# Shaping a minibinder for a DUF4945 protein

Target, a DUF4945 domain-containing protein from Hoylesella saccharolytica: MLLFTASGCYDRDIIDGKEFNHSLPKIENLTCTMRQDTAVLAWNIPTTIPADIRRPIEIKVQVVENDIYRQILTAPEAKSTLKFKTDATKKYRFIVKLFGHIKPQNRLTGESDRIYSEGVIVAQP

Starting minibinder, 64 residues: MSELERFVLEQLRAIFREYGAPPQYLDLFVRLAVPGVREDLTREEKRRWIREFFEFNRPDLMAQ

Backbone model:
């Protein structure tokens, strides 16, 4: 019965770790530290971002609170940290992706230029 | 099915069609999104959040 009692966790594992055929490289060195009730995320932008990606890119963070998908936060490329005020009675994890746009180059009209990295997950300590 | 669940399903179904997303993921996305939609939001705010949730997870780009 573990699958049934943890069915929500199984579903979230499918989404959290989902791979895409065309994706940016993952962020690097993702950490989460706590300052009182504030989670401080820190990361590095990989040096392997393809040249056909428009700069600046963005960092998108899905906040997951007690296994519920909540806010999606955005940080600009220039920032390497993001702060999130937590509720001390709840458990948090963060799914962090790079987000960008492919430079226009012979792309057909109507094709999506939006591109994400795979997610990197960090739980609050 | 609750009114909220129906609303989320309707929004995601339209979004899946718009992006050509793999339909086998529709029910999964509905199940994961519904608990996160705050009921005190306006209809427009709910729609915006549902789209952000979809775009973050973009099943339309997954390999088949």
């Amino acid at each position: 019965m573990l699958l049934f009692t943890a069915s929500g966790c199984y579903d979230r594992d499918i989404i959290d770790g989902k791979e895409f055929n065309h994706s940016l490289p993952k962020i690097e060195n993702l950490t989460c530290t706590m300052r009182q009730d504030t989670a401080v995320l820190a990361w590095n932008i990989p040096t392997t971002i393809p040249a056909d990606i428009r700069r600046p890119i963005e960092i998108k963070v899905q906040v997951v609170e007690n296994d519920i998908y909540r806010q999606i936060l955005t940080a600009p490329e220039a920032k390497s940290t993001l702060k999130f005020k937590t509720d001390a009675t709840k458990k948090y994890r963060f799914i962090v992706k790079l987000f960008g746009h492919i430079k226009p180059q012979n792309r057909l009209t109507g094709e999506s230029d939006r591109i994400y990295s795979e997610g990197v997950i960090v739980a609050q300590p | 099915m609750s009114e909220l669940e129906r609303f989320v399903l309707e929004q995601l179904r339209a979004i899946f069609r718009e992006y050509g997303a793999p339909p086998q993921y529709l029910d999964l996305f509905v199940r994961l999104a519904v608990p996160g939609v705050r009921e005190d939001l306006t209809r427009e705010e709910k729609r915006r959040w549902i789209r952000e949730f979809f775009e973050f997870n973009r099943p339309d780009l997954m390999a088949q």

The site lies on the target's strands, where nonpolar and aromatic residues (I68, Y69, I72, I95, Y116) mix with polar Q62 and basic K60, R70, K97 and R114. The starting binder presents helices 2 and 3 to this surface and also reaches the target's stretch from D11 to F20. All structures and binding effects here are computed, and none has been measured.

## Helix 2, helix 3 and the tail

What does R31V do in binder helix 2? The modelled interaction stays about the same. Arginine forms a salt bridge with target D11, while valine finds no lasting partner, so the bridge appears dispensable. The starting design remains the baseline, the design on which each new variant is built.

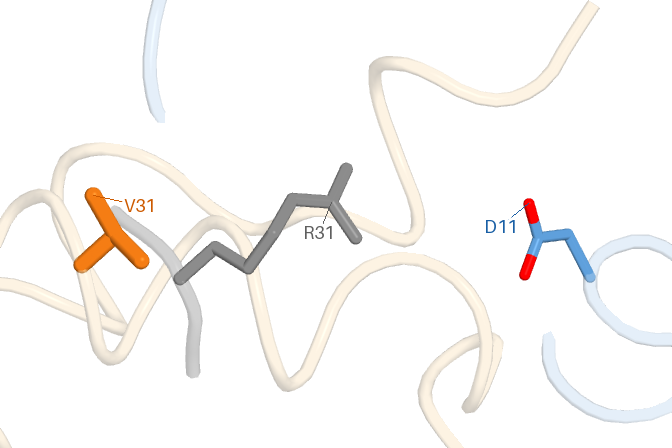
R31V beside target D11, with the old side chain gray, the new one orange and target residues blue. In every panel, a dashed line is a polar contact in that particular model; the discussion ignores those that don't recur across predictions.

How does the binder respond to F56H in helix 3 with M62Y in the tail? It is expected to be a much weaker binder, and both mutations are dropped. F56 lies against target K60, Q62, I72, I95 and K97; the more polar histidine keeps all but I95. Y62 retains methionine's contacts with target K18 and F20 and adds a backbone hydrogen bond to N21. Elsewhere, binder A63 meets target E19, but binder W49 no longer rests on target R70. Poorer nonpolar packing may be responsible, though neither mutation is isolated.

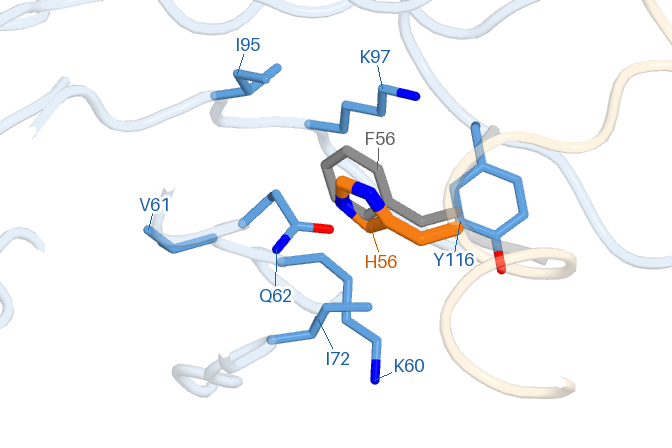
F56H among target K60, Q62, I72, I95 and K97.

What follows from A63P in the tail? The modelled interaction gets stronger, and P63 enters the baseline. Alanine only grazes target N21 and proline only grazes target K18, so contacts do not explain the gain. Proline restricts the backbone and may steady the tail.

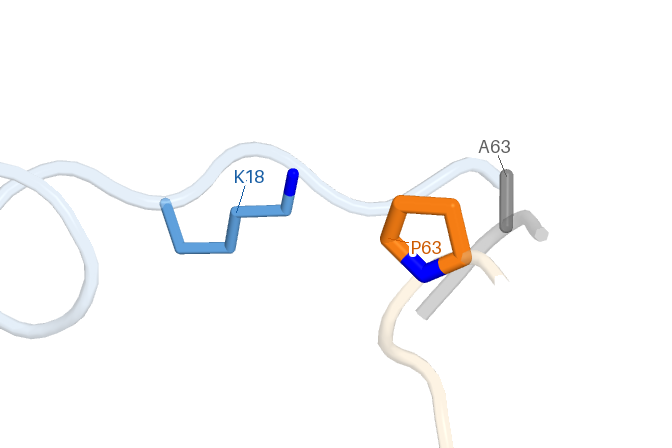
A63P near target K18, with the old binder laid onto the new pose.

## Helix 3 and the neighboring face of helix 2

Does E55F in helix 3 matter? Expected affinity is essentially unchanged, and E55 stays. Glutamate's salt bridge with target R114 gives way to a ring lying against R114 and Y116. The new packing plausibly makes up for the lost charge pair.

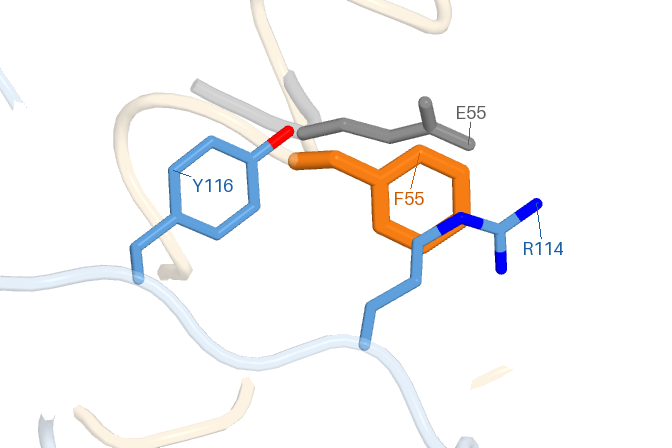
E55F beside target R114 and Y116.

What happens when W49E and E52V arrive together in helix 3? The pair is computed to be highly unfavorable and is discarded. Tryptophan rests on target R70 and hydrogen-bonds to its backbone, whereas glutamate holds no stable contact. V52 sits more closely against target I72 than E52 does, but binder R58 loses target F20 and binder M62 loses target K18. Removing the large ring is a likely cost, although the two effects cannot be separated.

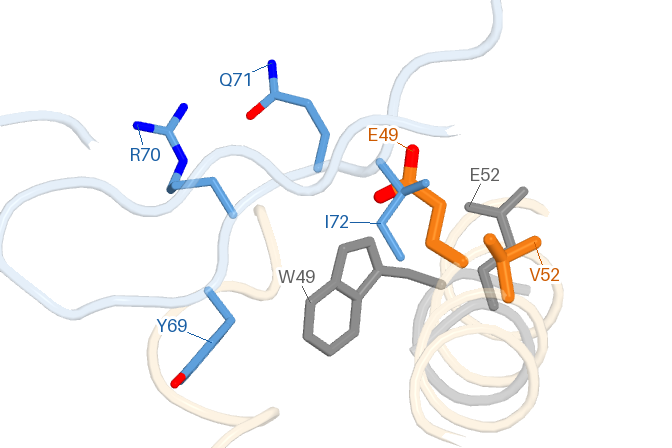
W49E and E52V with target Y69, R70, Q71 and I72.

How does L28F in helix 2 fare alongside F56I? The modelled interaction gets much weaker, so the baseline stands. F28 lacks leucine's contact with target D11, and binder R31 loses its bridge to that residue. I56 keeps target K60, I72 and the backbone hydrogen bond to K97, and reaches Y116, but gives up packing with Q62, I95 and K97. A branched side chain may cover this patch less well than a flat ring, though L28F could share the blame.

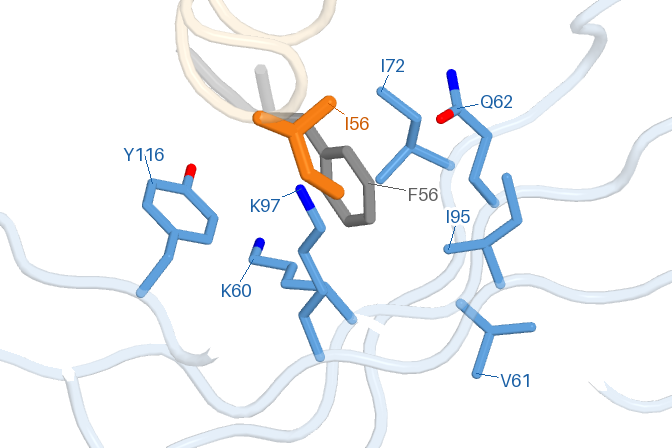
F56I among target K60, Q62, I72, I95, K97 and Y116.

What does the charge reversal E55K do? It is expected to reduce affinity sharply and is not kept. The salt bridge with target R114 disappears, and lysine merely brushes Y116. Since phenylalanine gives up the same bridge harmlessly, the likely trouble is a positive charge near R114 with no packing to compensate.

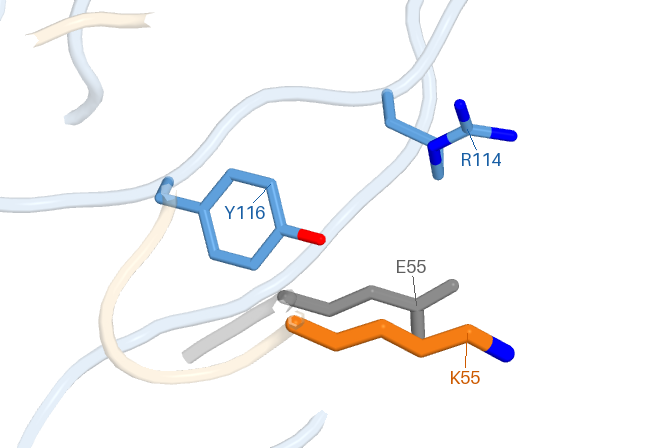
E55K beside target R114 and Y116.

What comes of G36T in helix 2? This variant is expected to be a far weaker binder, so glycine stays. G36 skims target I68, Y69 and R70, while threonine presses against Y69. Binder W49 gains target Q71 but loses its hydrogen bond to the R70 backbone, and binder N57 and R58 lose target I15 and F20, respectively. Added bulk at this close approach seems to disturb the surrounding fit.

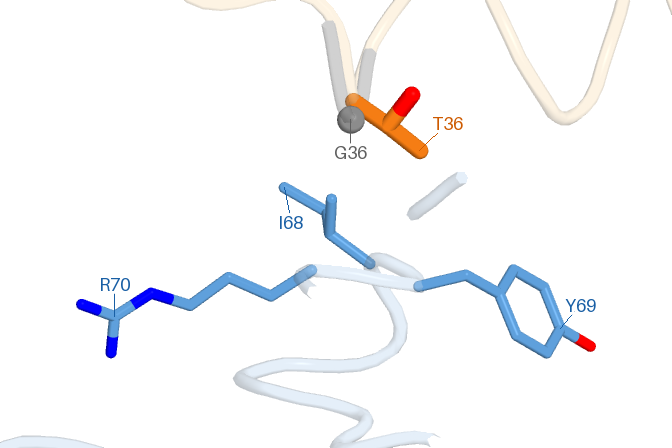
G36T facing target I68, Y69 and R70.

## The tail-side turns of helix 3

How does N57L affect the interface? It is computed to be favorable and joins the baseline. The pose shifts, and where asparagine touches target I15, leucine meets Y69. Binder F56 gains target Y116, and binder D60 forms a salt bridge with target K97. Meanwhile, binder L28 and R31 release target D11, and binder F29 releases target I15. The gain may owe more to this reseating on the strands than to leucine's own contact.

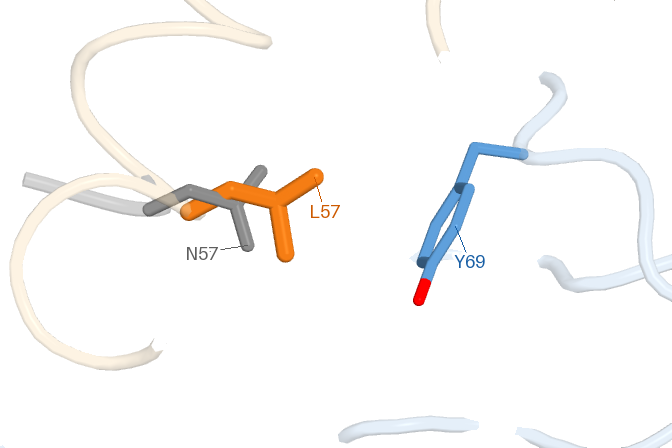
N57L beside target Y69, with the old binder laid onto the new pose.

What is the effect of D60F with L61W? Together they are expected to reduce affinity greatly, and neither is retained. D60's bridge to target K97 is lost, and neither ring finds a steady partner, which L61 also lacks. The pose moves, and binder W49 stops resting on target R70. The lost charge pair is a plausible cause, but bulk at position 61 may contribute.

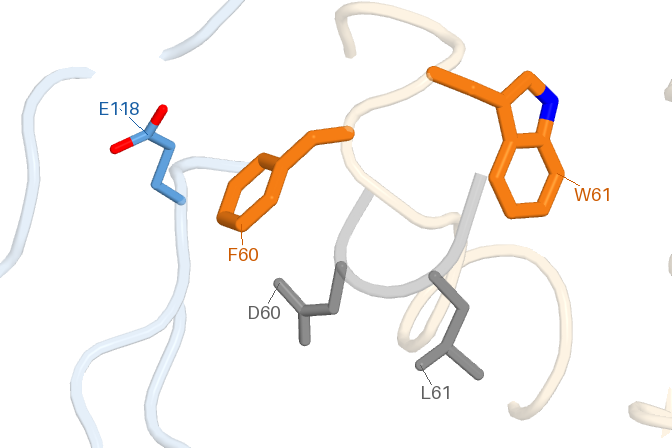
D60F and L61W near target E118, with the old binder laid onto the new pose.

Where does the reversion L57N, combined with P59D, lead? The modelled interaction gets stronger, and both mutations pass into the baseline. Asparagine keeps leucine's contact with target Y69 and adds a hydrogen bond to Q62. P59 lightly touches target K97, while D59 has no stable contact. Yet only P59D distinguishes this variant from the earlier A63P baseline, which suggests that it helps indirectly, perhaps through backbone geometry or negative charge near a basic surface.

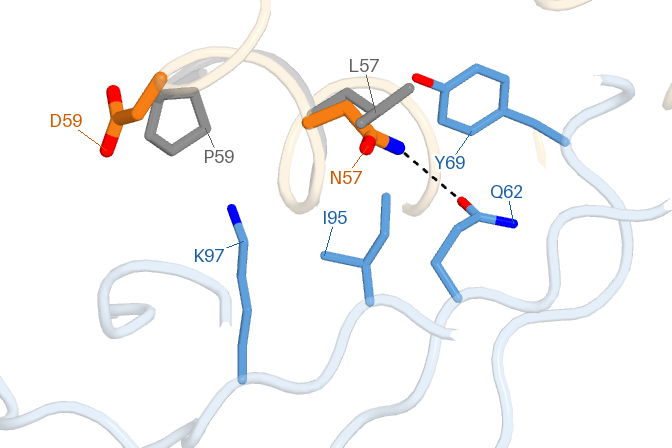
L57N and P59D with target Q62, Y69, I95 and K97.

## The aromatic patch and its surroundings

What do W49Y and F56T do together in helix 3? The variant is expected to be a much weaker binder and is set aside. Tyrosine preserves the hydrogen bond to the target R70 backbone but leans on I72 instead of R70. Threonine keeps target Y116 and the backbone hydrogen bond to K97, losing the ring's other packing. The pose shifts, and binder E55 meets target Y116. The smaller side chains probably cover the site less fully, with each one's share unknown.

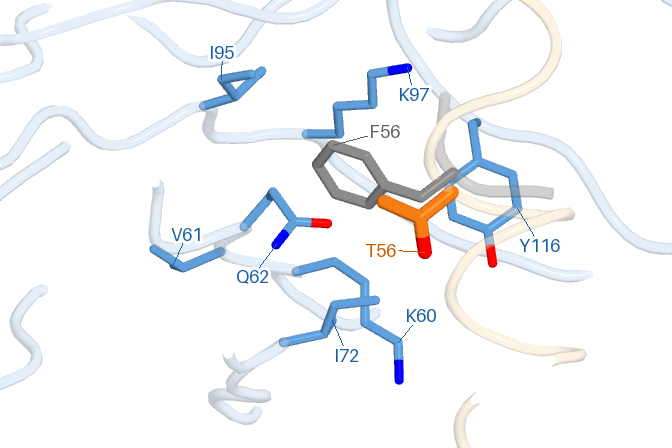
F56T among target K60, Q62, I72, I95, K97 and Y116.

Does P35R in helix 2 make a difference? It is computed to be roughly neutral, and proline stays. Both residues lie against target I68 and make a backbone hydrogen bond to R70, so these contacts seem to depend little on which of the two is present.

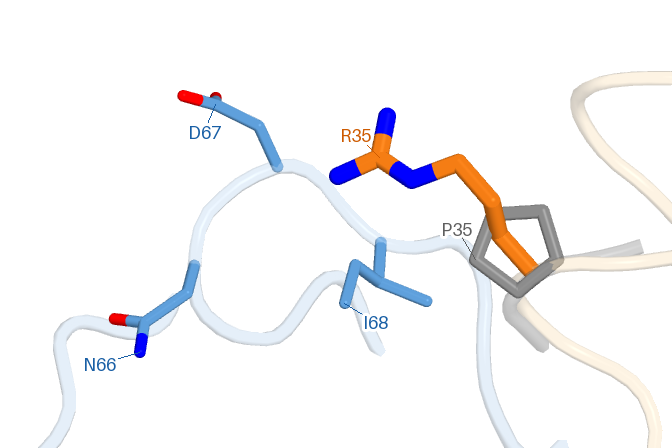
P35R near target N66, D67 and I68.

How does F53K in helix 3 turn out? The modelled interaction gets far weaker, and F53 is retained. The ring's packing against target Y69 is replaced by contact with I72 and hydrogen bonds to Q62 and the Y69 and R70 backbones. Binder P35 and W49 both lose their hold on target R70. The new bonds apparently cannot repay those losses and the cost of stripping water from a charged group.

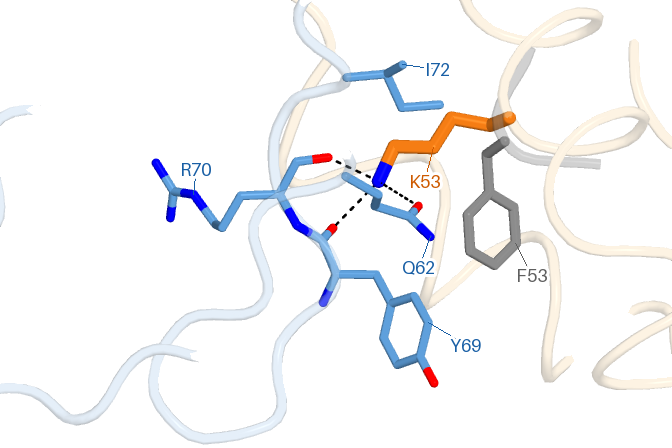
F53K with target Q62, Y69, R70 and I72.

What does F56A do on its own? It is computed to be strongly unfavorable, leaving the baseline as it is. Alanine keeps the backbone hydrogen bond to target K97 and contact with Y116, but loses packing against K60, Q62, I72, I95 and K97. With no accompanying mutation, the loss can be assigned to removing the ring.

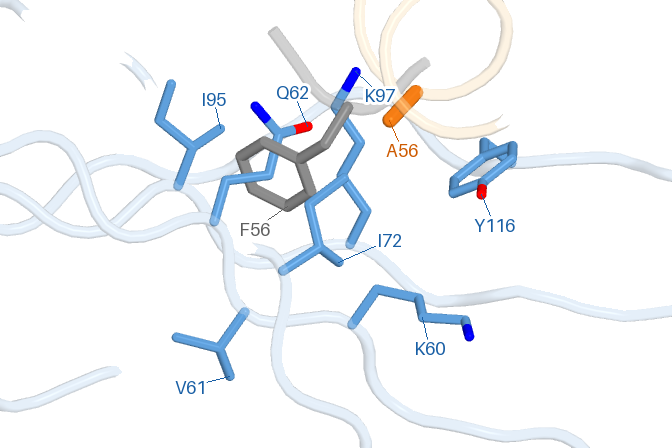
F56A among target K60, Q62, I72, I95, K97 and Y116.

What about L41K, in the loop between helices 2 and 3? Expected affinity holds about level, and the mutation is not adopted. Neither side chain steadily engages the target, which probably explains the tolerance.

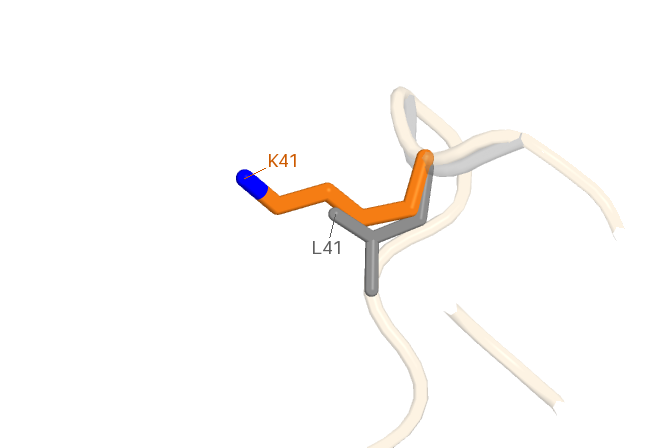
L41K with the old binder laid onto the new pose and no target residue close enough to draw.

## The interface as a whole

The best design carries P59D and A63P, with asparagine restored at position 57. It is expected to be a much stronger binder than the starting design, and its interface is predicted with confidence.

Final sequence: MSELERFVLEQLRAIFREYGAPPQYLDLFVRLAVPGVREDLTREEKRRWIREFFEFNRDDLMPQ

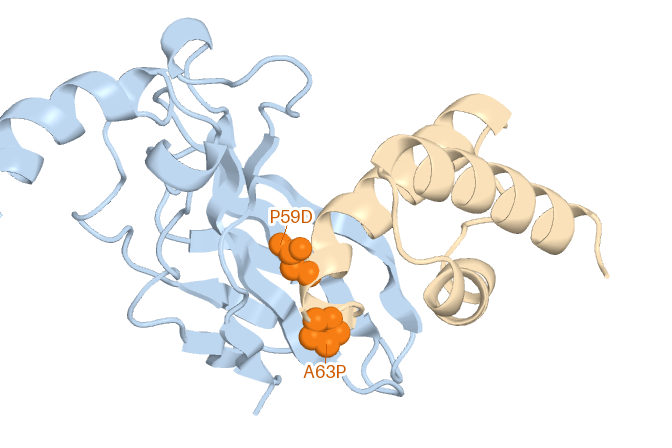
The final complex, with the target pale blue, the binder pale orange and side chains that differ from the start as orange spheres.

The predictions favor an aromatic face on binder helix 3: F56 across target K60, Q62, I72, I95, K97 and Y116, F53 against target Y69, and W49 against target R70. Single mutations support both phenylalanines, while the case for W49 rests on paired changes. From helix 2, binder L32 and P35 meet target Y69 and I68, respectively, and position 36 appears to need glycine's small size.

Around this core, the models favor polar partners for a basic surface: binder E52, E55 and D60 pair with target K60, R114 and K97, respectively, and binder N57 hydrogen-bonds to target Q62. Binder D59 and P63 are favored without firm contacts, and positions 31, 35 and 41 tolerate the mutations tried. The predictions argue against shrinking binder F56, adding bulk at G36, or placing lysine at position 53 or 55.